Side-chain replacements in a minibinder directed at DNA polymerase V subunit D

The starting design is a 65-residue minibinder that lays a short strand along a strand of its target, subunit D of bacterial DNA polymerase V, and rests its second helix on the neighbouring surface. Every structure and every verdict on binding here comes from computation, and none from measurement.

Target sequence: MAAGFPSPADDHLEGKLDLHELMVKRPAATFFCRADGDSMTGAGIHSGDLLVVDRSVQPHDGDIVVATLDGGLTVKTLRKTEDGWELASANPDYPSFPVDPDDGVQIWGVVTFAVSSLTKR

Starting design: EPNYKEEIEELEKRAKELREEIKEKFKNPDIYILYTPYSKSWNDEEYLKYLLNEVKSLEELLEFR

Here is the predicted structure of the unmutated complex.
């Protein structure tokens, strides 16, 4: 065994890992969601994945976000363009869309983790 | 002191109602909001604070166009 006993005050140090603390930095702004579909497979997100969404994170170019689009709720990559921002799929079979609140395209939160179950049962 | 258990139950009910409203508002979603996160390490006051913020966040989503 490479590590000693962890301190009670720092349960995730020195050989203890608390997955909630790892993934939930701001509990009051964090949501757990399920992905459905294949639009984001190029970013490593697969149908049925558990997504950790943090509404306190400021979105930046390249972030994966939860947004409204075409009357739906969707997961997309946020990309900066010359004229503003767009939402893109990580799958070439899907189109991109400008971010435009007047057209109902608004960002709700940033996806910080995706967790895939790799058993097929 | 306030009865956190009753307020927690009411907020859990409200959050469930909001998640159902979100399902009805957004057609053909590729993401579903299905869970209220919970930790056994939370006391009732901590859980209540989370529930208040959950409800606020879901209400904000319903205000999107």
């Amino acid at each position: 065994m490479a590590a000693g006993f962890p301190s009670p005050a720092d349960d995730h140090l020195e050989g203890k890992l608390d997955l909630h603390e790892l993934m939930v930095k701001r509990p009051a702004a964090t949501f757990f969601c399920r992905a459905d579909g294949d639009s984001m497979t190029g970013a490593g997100i697969h149908s049925g994945d558990l997504l950790v969404v943090d509404r306190s994170v400021q979105p930046h170019d390249g972030d994966i976000v939860v947004a409204t689009l075409d009357g739906g709720l969707t997961v997309k990559t946020l990309r900066k363009t010359e004229d503003g921002w767009e939402l893109a799929s990580a799958n070439p079979d899907y189109p991109s869309f400008p971010v435009d609140p007047d057209d109902g395209v608004q960002i709700w939160g940033v996806v910080t983790f995706a967790v895939s179950s790799l058993t097929k049962r | 002191e306030p009865n956190y258990k009753e307020e927690i139950e009411e907020l859990e009910k409200r959050a469930k109602e909001l998640r159902e409203e979100i399902k009805e508002k957004f057609k053909n979603p590729d993401i579903y909001i299905l869970y209220t996160p919970y930790s056994k390490s939370w006391n009732d006051e901590e859980y209540l604070k989370y529930l208040l913020n959950e409800v606020k966040s879901l209400e904000e989503l319903l205000e999107f166009r």

On the binder strand, Ile31 sits among target Cys33, Leu51, Val66 and Leu73 to Val75, Tyr32 pairs its backbone with target Arg34, and Ile33 meets target Cys33 and Trp108. In the preceding loop, binder Phe26 lies against target Thr68, Gly72 and Leu73, and binder Asp30 hydrogen-bonds to target Ser39 and Thr74. The second helix covers target Pro27, Ala28, Phe31, Arg55, Leu73 and Trp108. All replacements are in the binder, and each mutant is compared with its parent, the best design so far.

The first mutant, p.Ser57His with p.Leu61Phe, underperforms by a wide margin in silico. In the parent's second helix, Ser57 hydrogen-bonds to target Arg55, and Leu61 fits against target Leu73 and Trp108. The mutant cannot be placed reliably on the target. Larger rings may crowd this face of the helix, but their effects cannot be separated.

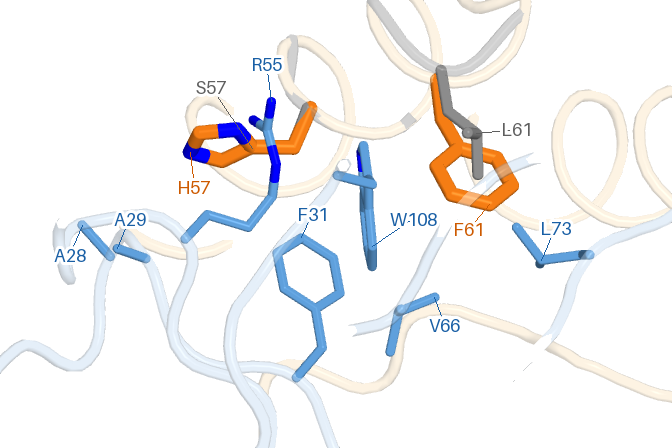
The p.Ser57His and p.Leu61Phe replacements laid onto the parent's pose near target Phe31, Arg55, Leu73 and Trp108, with old side chains gray, new ones orange and target residues blue. Only one of the repeated predictions is pictured each time, with dashes for its possible hydrogen bonds; the discussion ignores those that don't recur across predictions.

With p.Phe26Leu, p.Tyr50Glu and p.Glu60Arg, predicted binding is greatly reduced. Besides the loop contacts of Phe26, the parent has Tyr50 against target Pro27 and Ala28, and a salt bridge from Glu60 to target Arg55. No dependable arrangement emerges for the mutant, though a charge beside nonpolar residues and an arginine facing another arginine are both plausible liabilities.

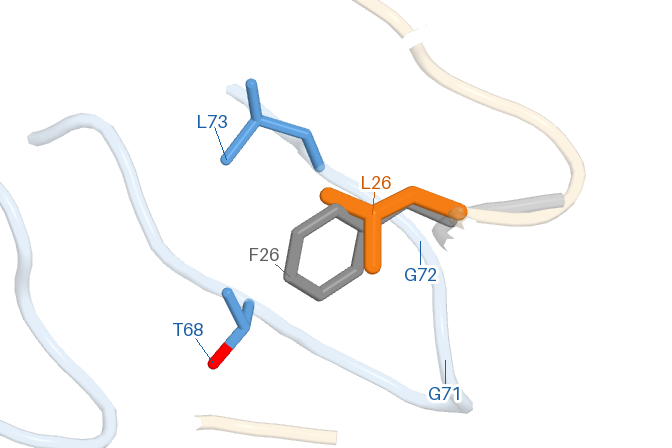
The p.Phe26Leu replacement beside target Thr68, Gly71, Gly72 and Leu73.

Combining p.Phe26Glu, p.Asp30Val and p.Leu61Phe makes the modelled interaction much weaker, and the binder's position becomes uncertain. The parent's Asp30 hydrogen-bonds to target Ser39, Thr74 and the Val75 backbone. A valine side chain cannot make such bonds, which may explain part of the loss.

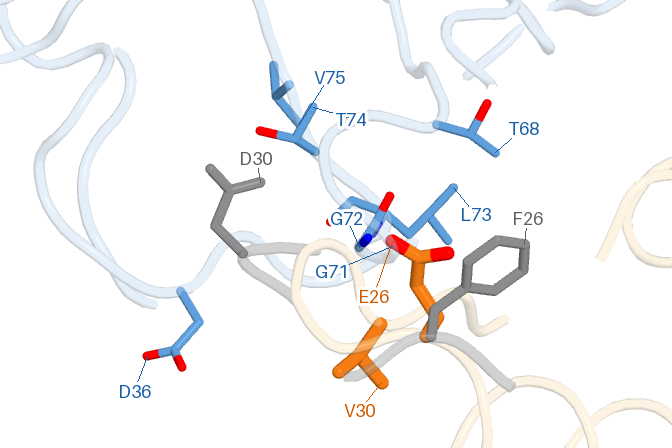
The p.Asp30Val and p.Phe26Glu replacements laid onto the parent's pose, with target Asp36, Thr68 and Gly71 to Val75.

The pair p.Ile33Glu and p.Glu60Tyr is predicted to weaken binding. Binder residue 33 leaves target Cys33 and Trp108 for Arg34, while binder Tyr60 touches target Arg55 without the former salt bridge. Binder Tyr32 and Leu34 gain contacts, but Ile31 loses those with target Leu51, Val66 and Val75. A charge on the strand's nonpolar face may unseat it, and the lost ion pair may add to the cost.

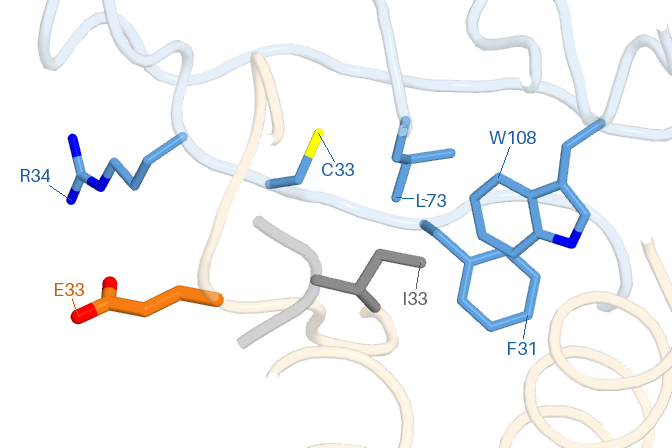
The p.Ile33Glu replacement among target Phe31, Cys33, Arg34, Leu73 and Trp108.

When p.Tyr35Ile accompanies p.Leu58Tyr, the modelled interface deteriorates sharply. Just past the strand, the parent's Tyr35 lies against target Phe32, Arg34 and Leu50, while its helical Leu58 meets target Phe31. The mutant's geometry is unresolved, so shorter reach at 35 and excess bulk at 58 are only candidate causes.

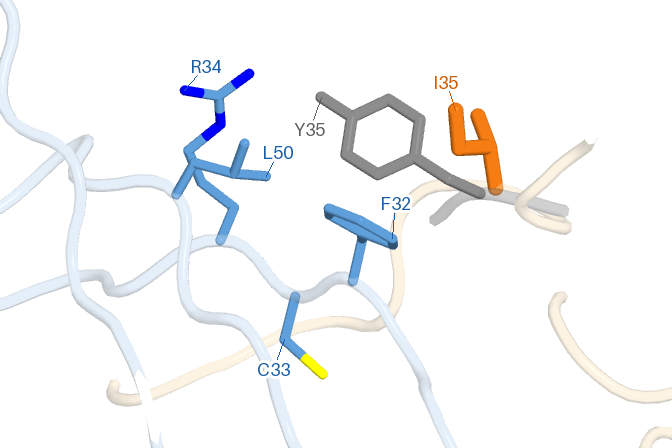
The p.Tyr35Ile replacement with target Phe32, Cys33, Arg34 and Leu50.

A mutant carrying p.Phe26Thr, p.Trp42Leu and p.Asn53Leu falls far below the parent in silico and finds no well-defined placement. In the parent, the loop residue Trp42 covers target His20 and Pro27, and Asn53 touches target Ala28. Losing the broad indole could matter, as could shortening binder residue 26, which reaches target Gly72 and Leu73.

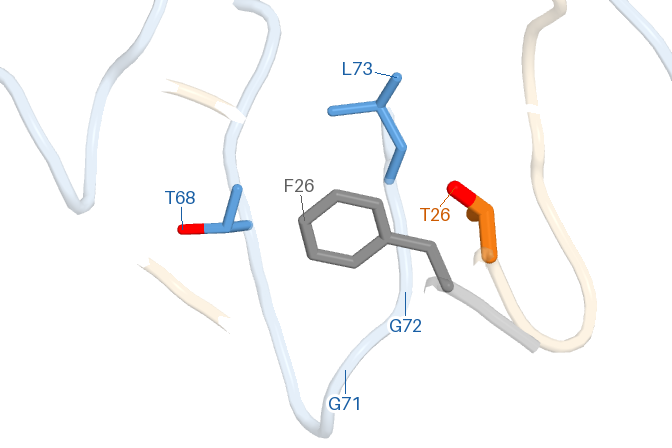
The p.Phe26Thr replacement near target Thr68 and Gly71 to Leu73.

Together, p.Ile31Leu, p.Tyr32Arg and p.Leu61Gln greatly reduce predicted binding. Binder Ile31 and Leu61 both adjoin target Leu73 in the parent, and binder Tyr32 leans on target Asp36. The new contacts cannot be read with confidence, but altered branching at 31 and a polar amide at 61 may suit the nonpolar patch poorly.

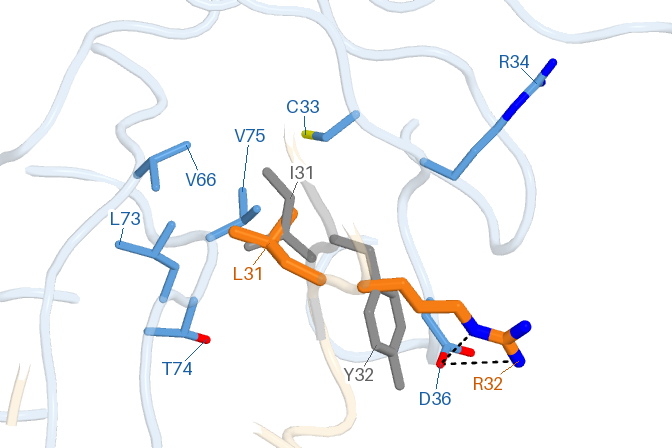
The p.Ile31Leu and p.Tyr32Arg replacements with target Cys33, Arg34, Asp36, Val66 and Leu73.

With p.Ile22Val, p.Asp30Asn and p.Tyr32Asn, the modelled interaction gets weaker. Binder Asn30 still bonds to target Asp36 and Thr74, but no longer to target Ser39, Leu73 or Val75, suggesting that an amide is a poor substitute for the carboxylate. Binder Asn32 keeps the backbone pairing while losing contact with target Asp36, and Val22, in the binder's first helix, gives up a marginal touch on target Leu73.

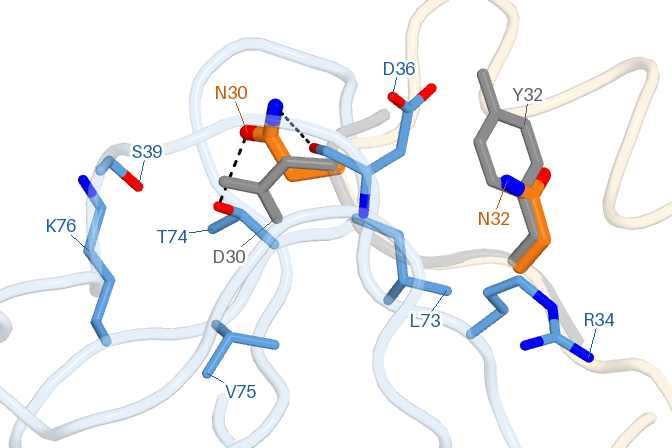
The p.Asp30Asn and p.Tyr32Asn replacements with target Arg34, Asp36, Ser39 and Leu73 to Lys76.

The set p.Ile33Val, p.Tyr35Arg and p.Leu61Phe is predicted to weaken binding severely and yields no trustworthy complex. It reshapes binder residues 33 and 61, which meet target Trp108 in the parent, and puts a positive charge where tyrosine hydrogen-bonds to target Arg34. Either poor fit or repulsion could contribute.

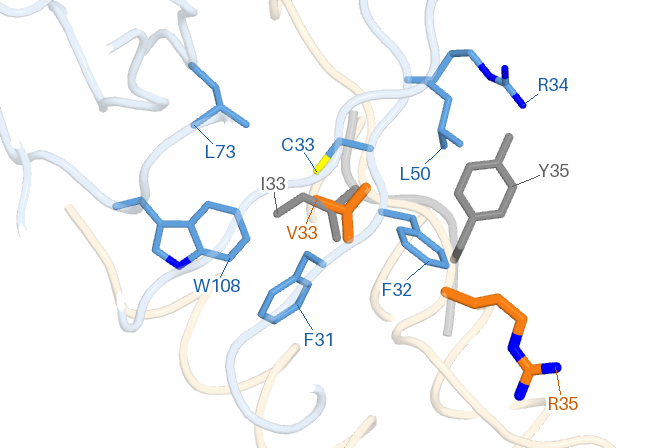
The p.Ile33Val and p.Tyr35Arg replacements with target Phe31 to Arg34, Leu50 and Trp108.

Pairing p.Ile22Phe with p.Leu61Val gives a mutant that underperforms heavily in silico, with its docking left in doubt. Valine may fall short of target Leu73 and Trp108, and it favors helices less than leucine does. The parent's Ile22 only grazes target Leu73, so its contacts say little about the effect of a ring there.

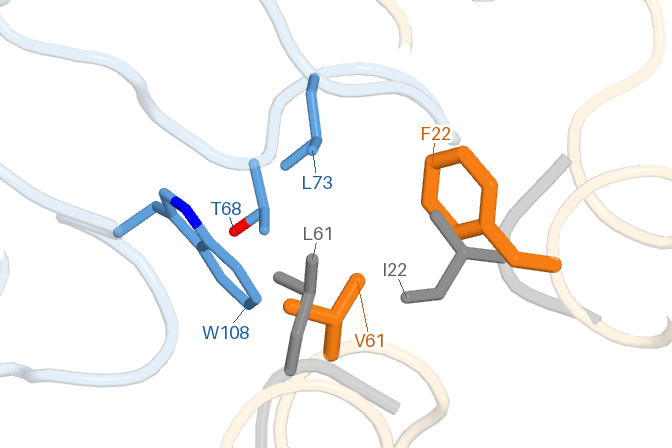
The p.Leu61Val and p.Ile22Phe replacements with target Thr68, Leu73 and Trp108.

With p.Pro29Ser, p.Asp30Glu and p.Glu54Lys, the modelled interface improves. Binder Ser29 hydrogen-bonds to the backbone of target Leu73, which proline only brushes. Binder Glu30 keeps the bonds to target Ser39 and Thr74, loses that to Val75 and adds a salt bridge to target Lys76, presumably through its longer reach. Binder Lys54 stays against target Phe31, adds Ala28, and bonds to the backbones of target Pro27 and Thr30. Nearby, binder Leu34 gains backbone pairing with target Phe32 as binder Tyr35 sheds contacts. No single replacement can take the credit, and all three pass into the new parent.

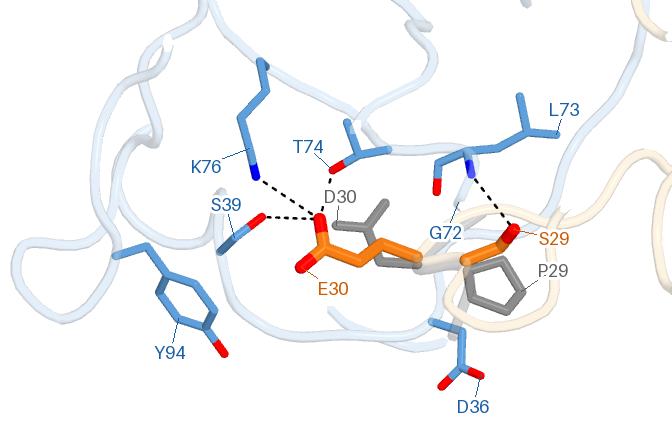
The p.Asp30Glu and p.Pro29Ser replacements with target Asp36, Ser39, Leu73, Thr74 and Lys76.

Introducing p.Phe26Val, p.Lys54Leu and p.Leu61Phe makes the modelled interaction far weaker, with no settled binding mode. Leucine cannot donate the side-chain hydrogen bonds that binder Lys54 offers the target backbone. The other replacements alter side chains that flank target Leu73, so the cost may be shared.

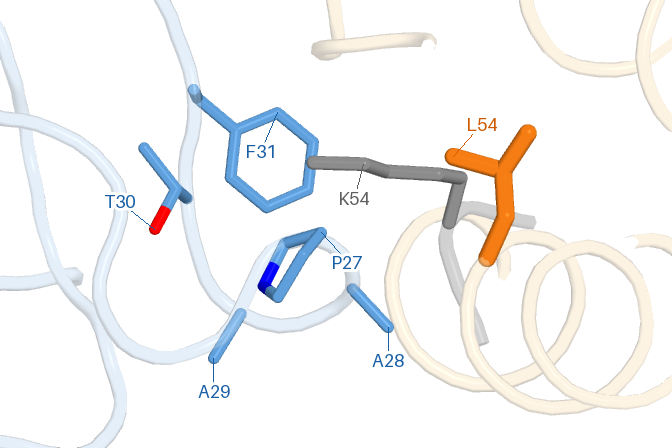
The p.Lys54Leu replacement beside target Pro27 to Phe31.

The mutant bearing p.Lys27Ala and p.Tyr32Glu outperforms the parent in silico. Binder Ala27 loses a backbone hydrogen bond to target Gly71. Binder Glu32 remains paired with target Arg34 but no longer touches Asp36, and binder Ile31 loses target Val75. These losses do not explain the gain. Attraction between the new glutamate and target Arg34 is conceivable, although no salt bridge appears. Both replacements are carried forward.

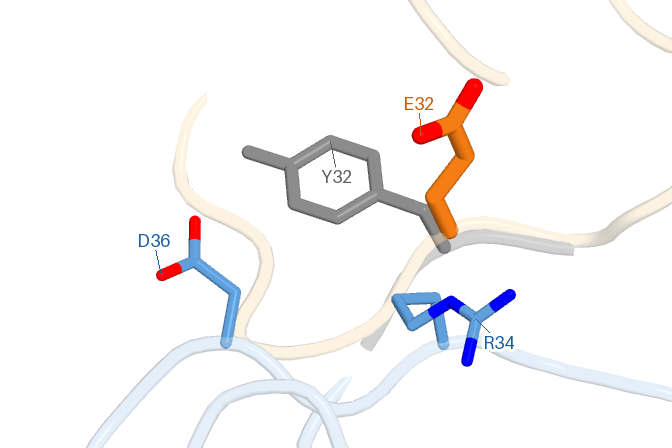
The p.Tyr32Glu replacement with target Arg34 and Asp36.

For p.Asn53Met with p.Leu61Gln, predicted binding is much reduced, and the complex is too uncertain to inspect. The parent's Asn53 touches target Ala28, while its Leu61 meets target Leu73 and Trp108. Glutamine at 61 again accompanies a large loss, consistent with a need for a well-fitted nonpolar side chain, though the methionine may also contribute.

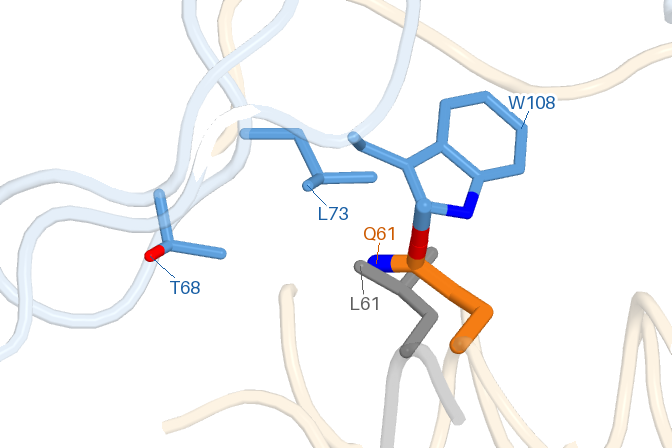
The p.Leu61Gln replacement with target Thr68, Leu73 and Trp108.

With p.Phe26Gln and p.Phe64Trp, the modelled interface deteriorates greatly. Binder Gln26 retains target Leu73 but loses Thr68 and Gly72. Near the binder's C terminus, Trp64 keeps target Thr68 and Val105 but loses Gln106, Ile107 and Trp108. Binder Arg65 also loses its salt bridge to target Asp103 and its backbone pairing with target Val105. The larger ring may displace the tail, adding to the thinner contact at 26.

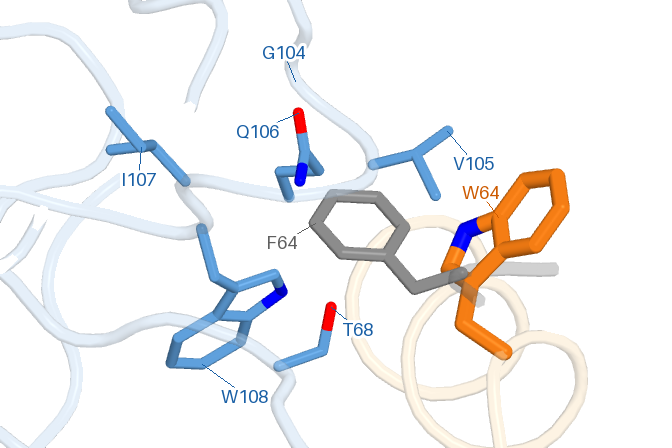
The p.Phe64Trp replacement with target Thr68 and Gly104 to Trp108.

The combination p.Ile31Val, p.Ile33Met and p.Leu34Ser is predicted to weaken binding. Binder Val31 gains target Thr74, Val75 and a backbone bond to Leu73, but no longer reaches target Val66. Binder Met33 exchanges target Leu73 for Cys33 while keeping Trp108. Binder Ser34 preserves the backbone pairing but loses packing against target Phe32 and Arg34. Backbone bonds along this strand apparently do not make up for a poorer side-chain fit.

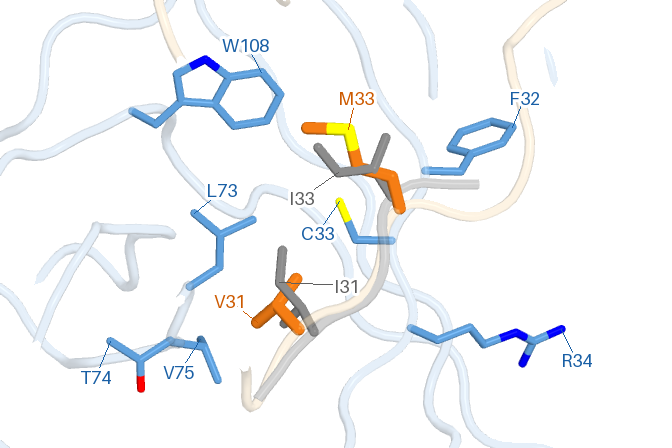
The p.Ile31Val and p.Ile33Met replacements with target Phe32 to Arg34, Leu73 to Val75 and Trp108.

When p.Phe26Arg, p.Ser39Pro and p.Tyr50Ile are combined, the modelled interaction gets stronger. Binder Arg26 gives up target Thr68 but lies along Gly71, Gly72 and Leu73 and hydrogen-bonds to the Gly71 backbone. Its long chain may stand in for the ring while its tip adds a polar bond. Binder Ile50 keeps the contacts with target Pro27 and Ala28, and binder Pro39 just brushes target His20. Elsewhere in the binder, Glu30 bonds to the target Val75 backbone, while Lys54 and Phe64 lose some contacts. The three replacements, whose contributions are not separable, enter the parent together.

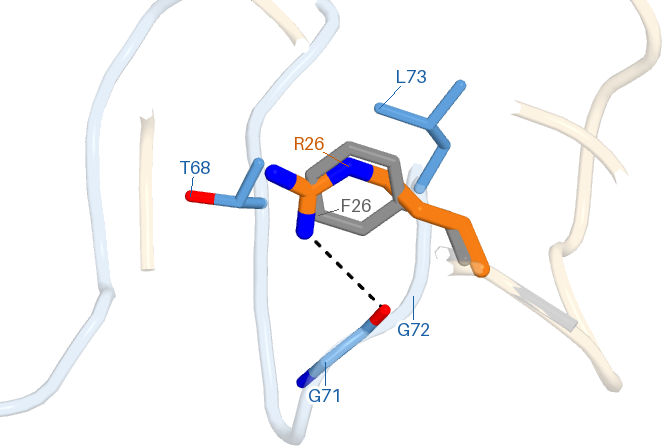
The p.Phe26Arg replacement with target Thr68, Gly71, Gly72 and Leu73.

With p.Glu21Arg and p.Leu48Ala, predicted binding is essentially unchanged. The positions lie in the binder's first and second helices, and neither holds a steady contact with the target before or after, which probably explains the indifference. Binder Arg65 gains a contact with target Asp102 to no evident benefit, and the parent is retained.

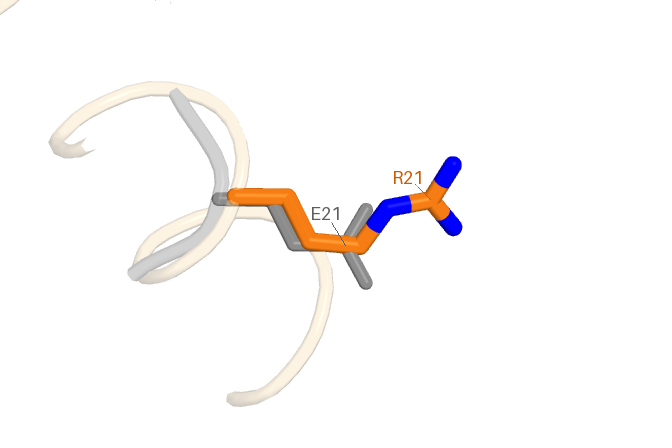
The p.Glu21Arg replacement, with no target residue near enough to be drawn.

The best design overall carries p.Phe26Arg, p.Lys27Ala, p.Pro29Ser, p.Asp30Glu, p.Tyr32Glu, p.Ser39Pro, p.Tyr50Ile and p.Glu54Lys. It far outperforms the starting design in silico, and its interface is predicted with confidence.

Final design: EPNYKEEIEELEKRAKELREEIKEKRANSEIEILYTPYPKSWNDEEYLKILLNKVKSLEELLEFR

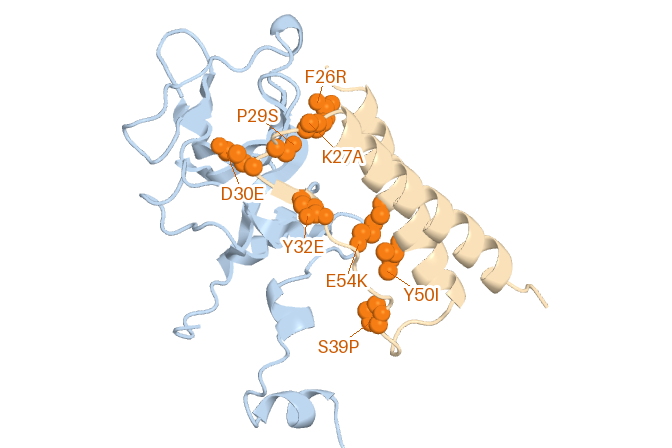
The whole final complex, with the target pale blue, the binder pale orange and side chains that differ from the start as orange spheres.

Against this target, the predictions favor a binder whose residues 30, 32 and 34 pair through the backbone with target Asp36, Arg34 and Phe32. They favor closely fitted nonpolar side chains around that pairing: isoleucine at binder 31 toward target Cys33, Val66 and Leu73, leucine at 34 toward target Phe32, and binder Ile33, Leu61 and Phe64 around target Trp108. The preferred binder loop has a long hydrogen-bond donor at 26, serine at 29 and a carboxylate at 30 that reaches target Ser39, Thr74 and Lys76. Along the second helix, the preferred pattern is a nonpolar residue at 50 over target Pro27 and Ala28, lysine at 54 toward the target backbone, leucine at 58 on target Phe31, and a small polar residue at 57 with an acid at 60 beside target Arg55.

Because every mutant combines replacements, the cautions are inferences. The predictions argue most consistently against replacing binder Leu61, since phenylalanine, valine and glutamine there always accompany large losses. They also disfavor combinations that remove the charge at binder 30 or 60, reshape the strand isoleucines, shrink Trp42, enlarge residues 57, 58 or 64, or put leucine, valine, threonine, glutamate or glutamine at 26.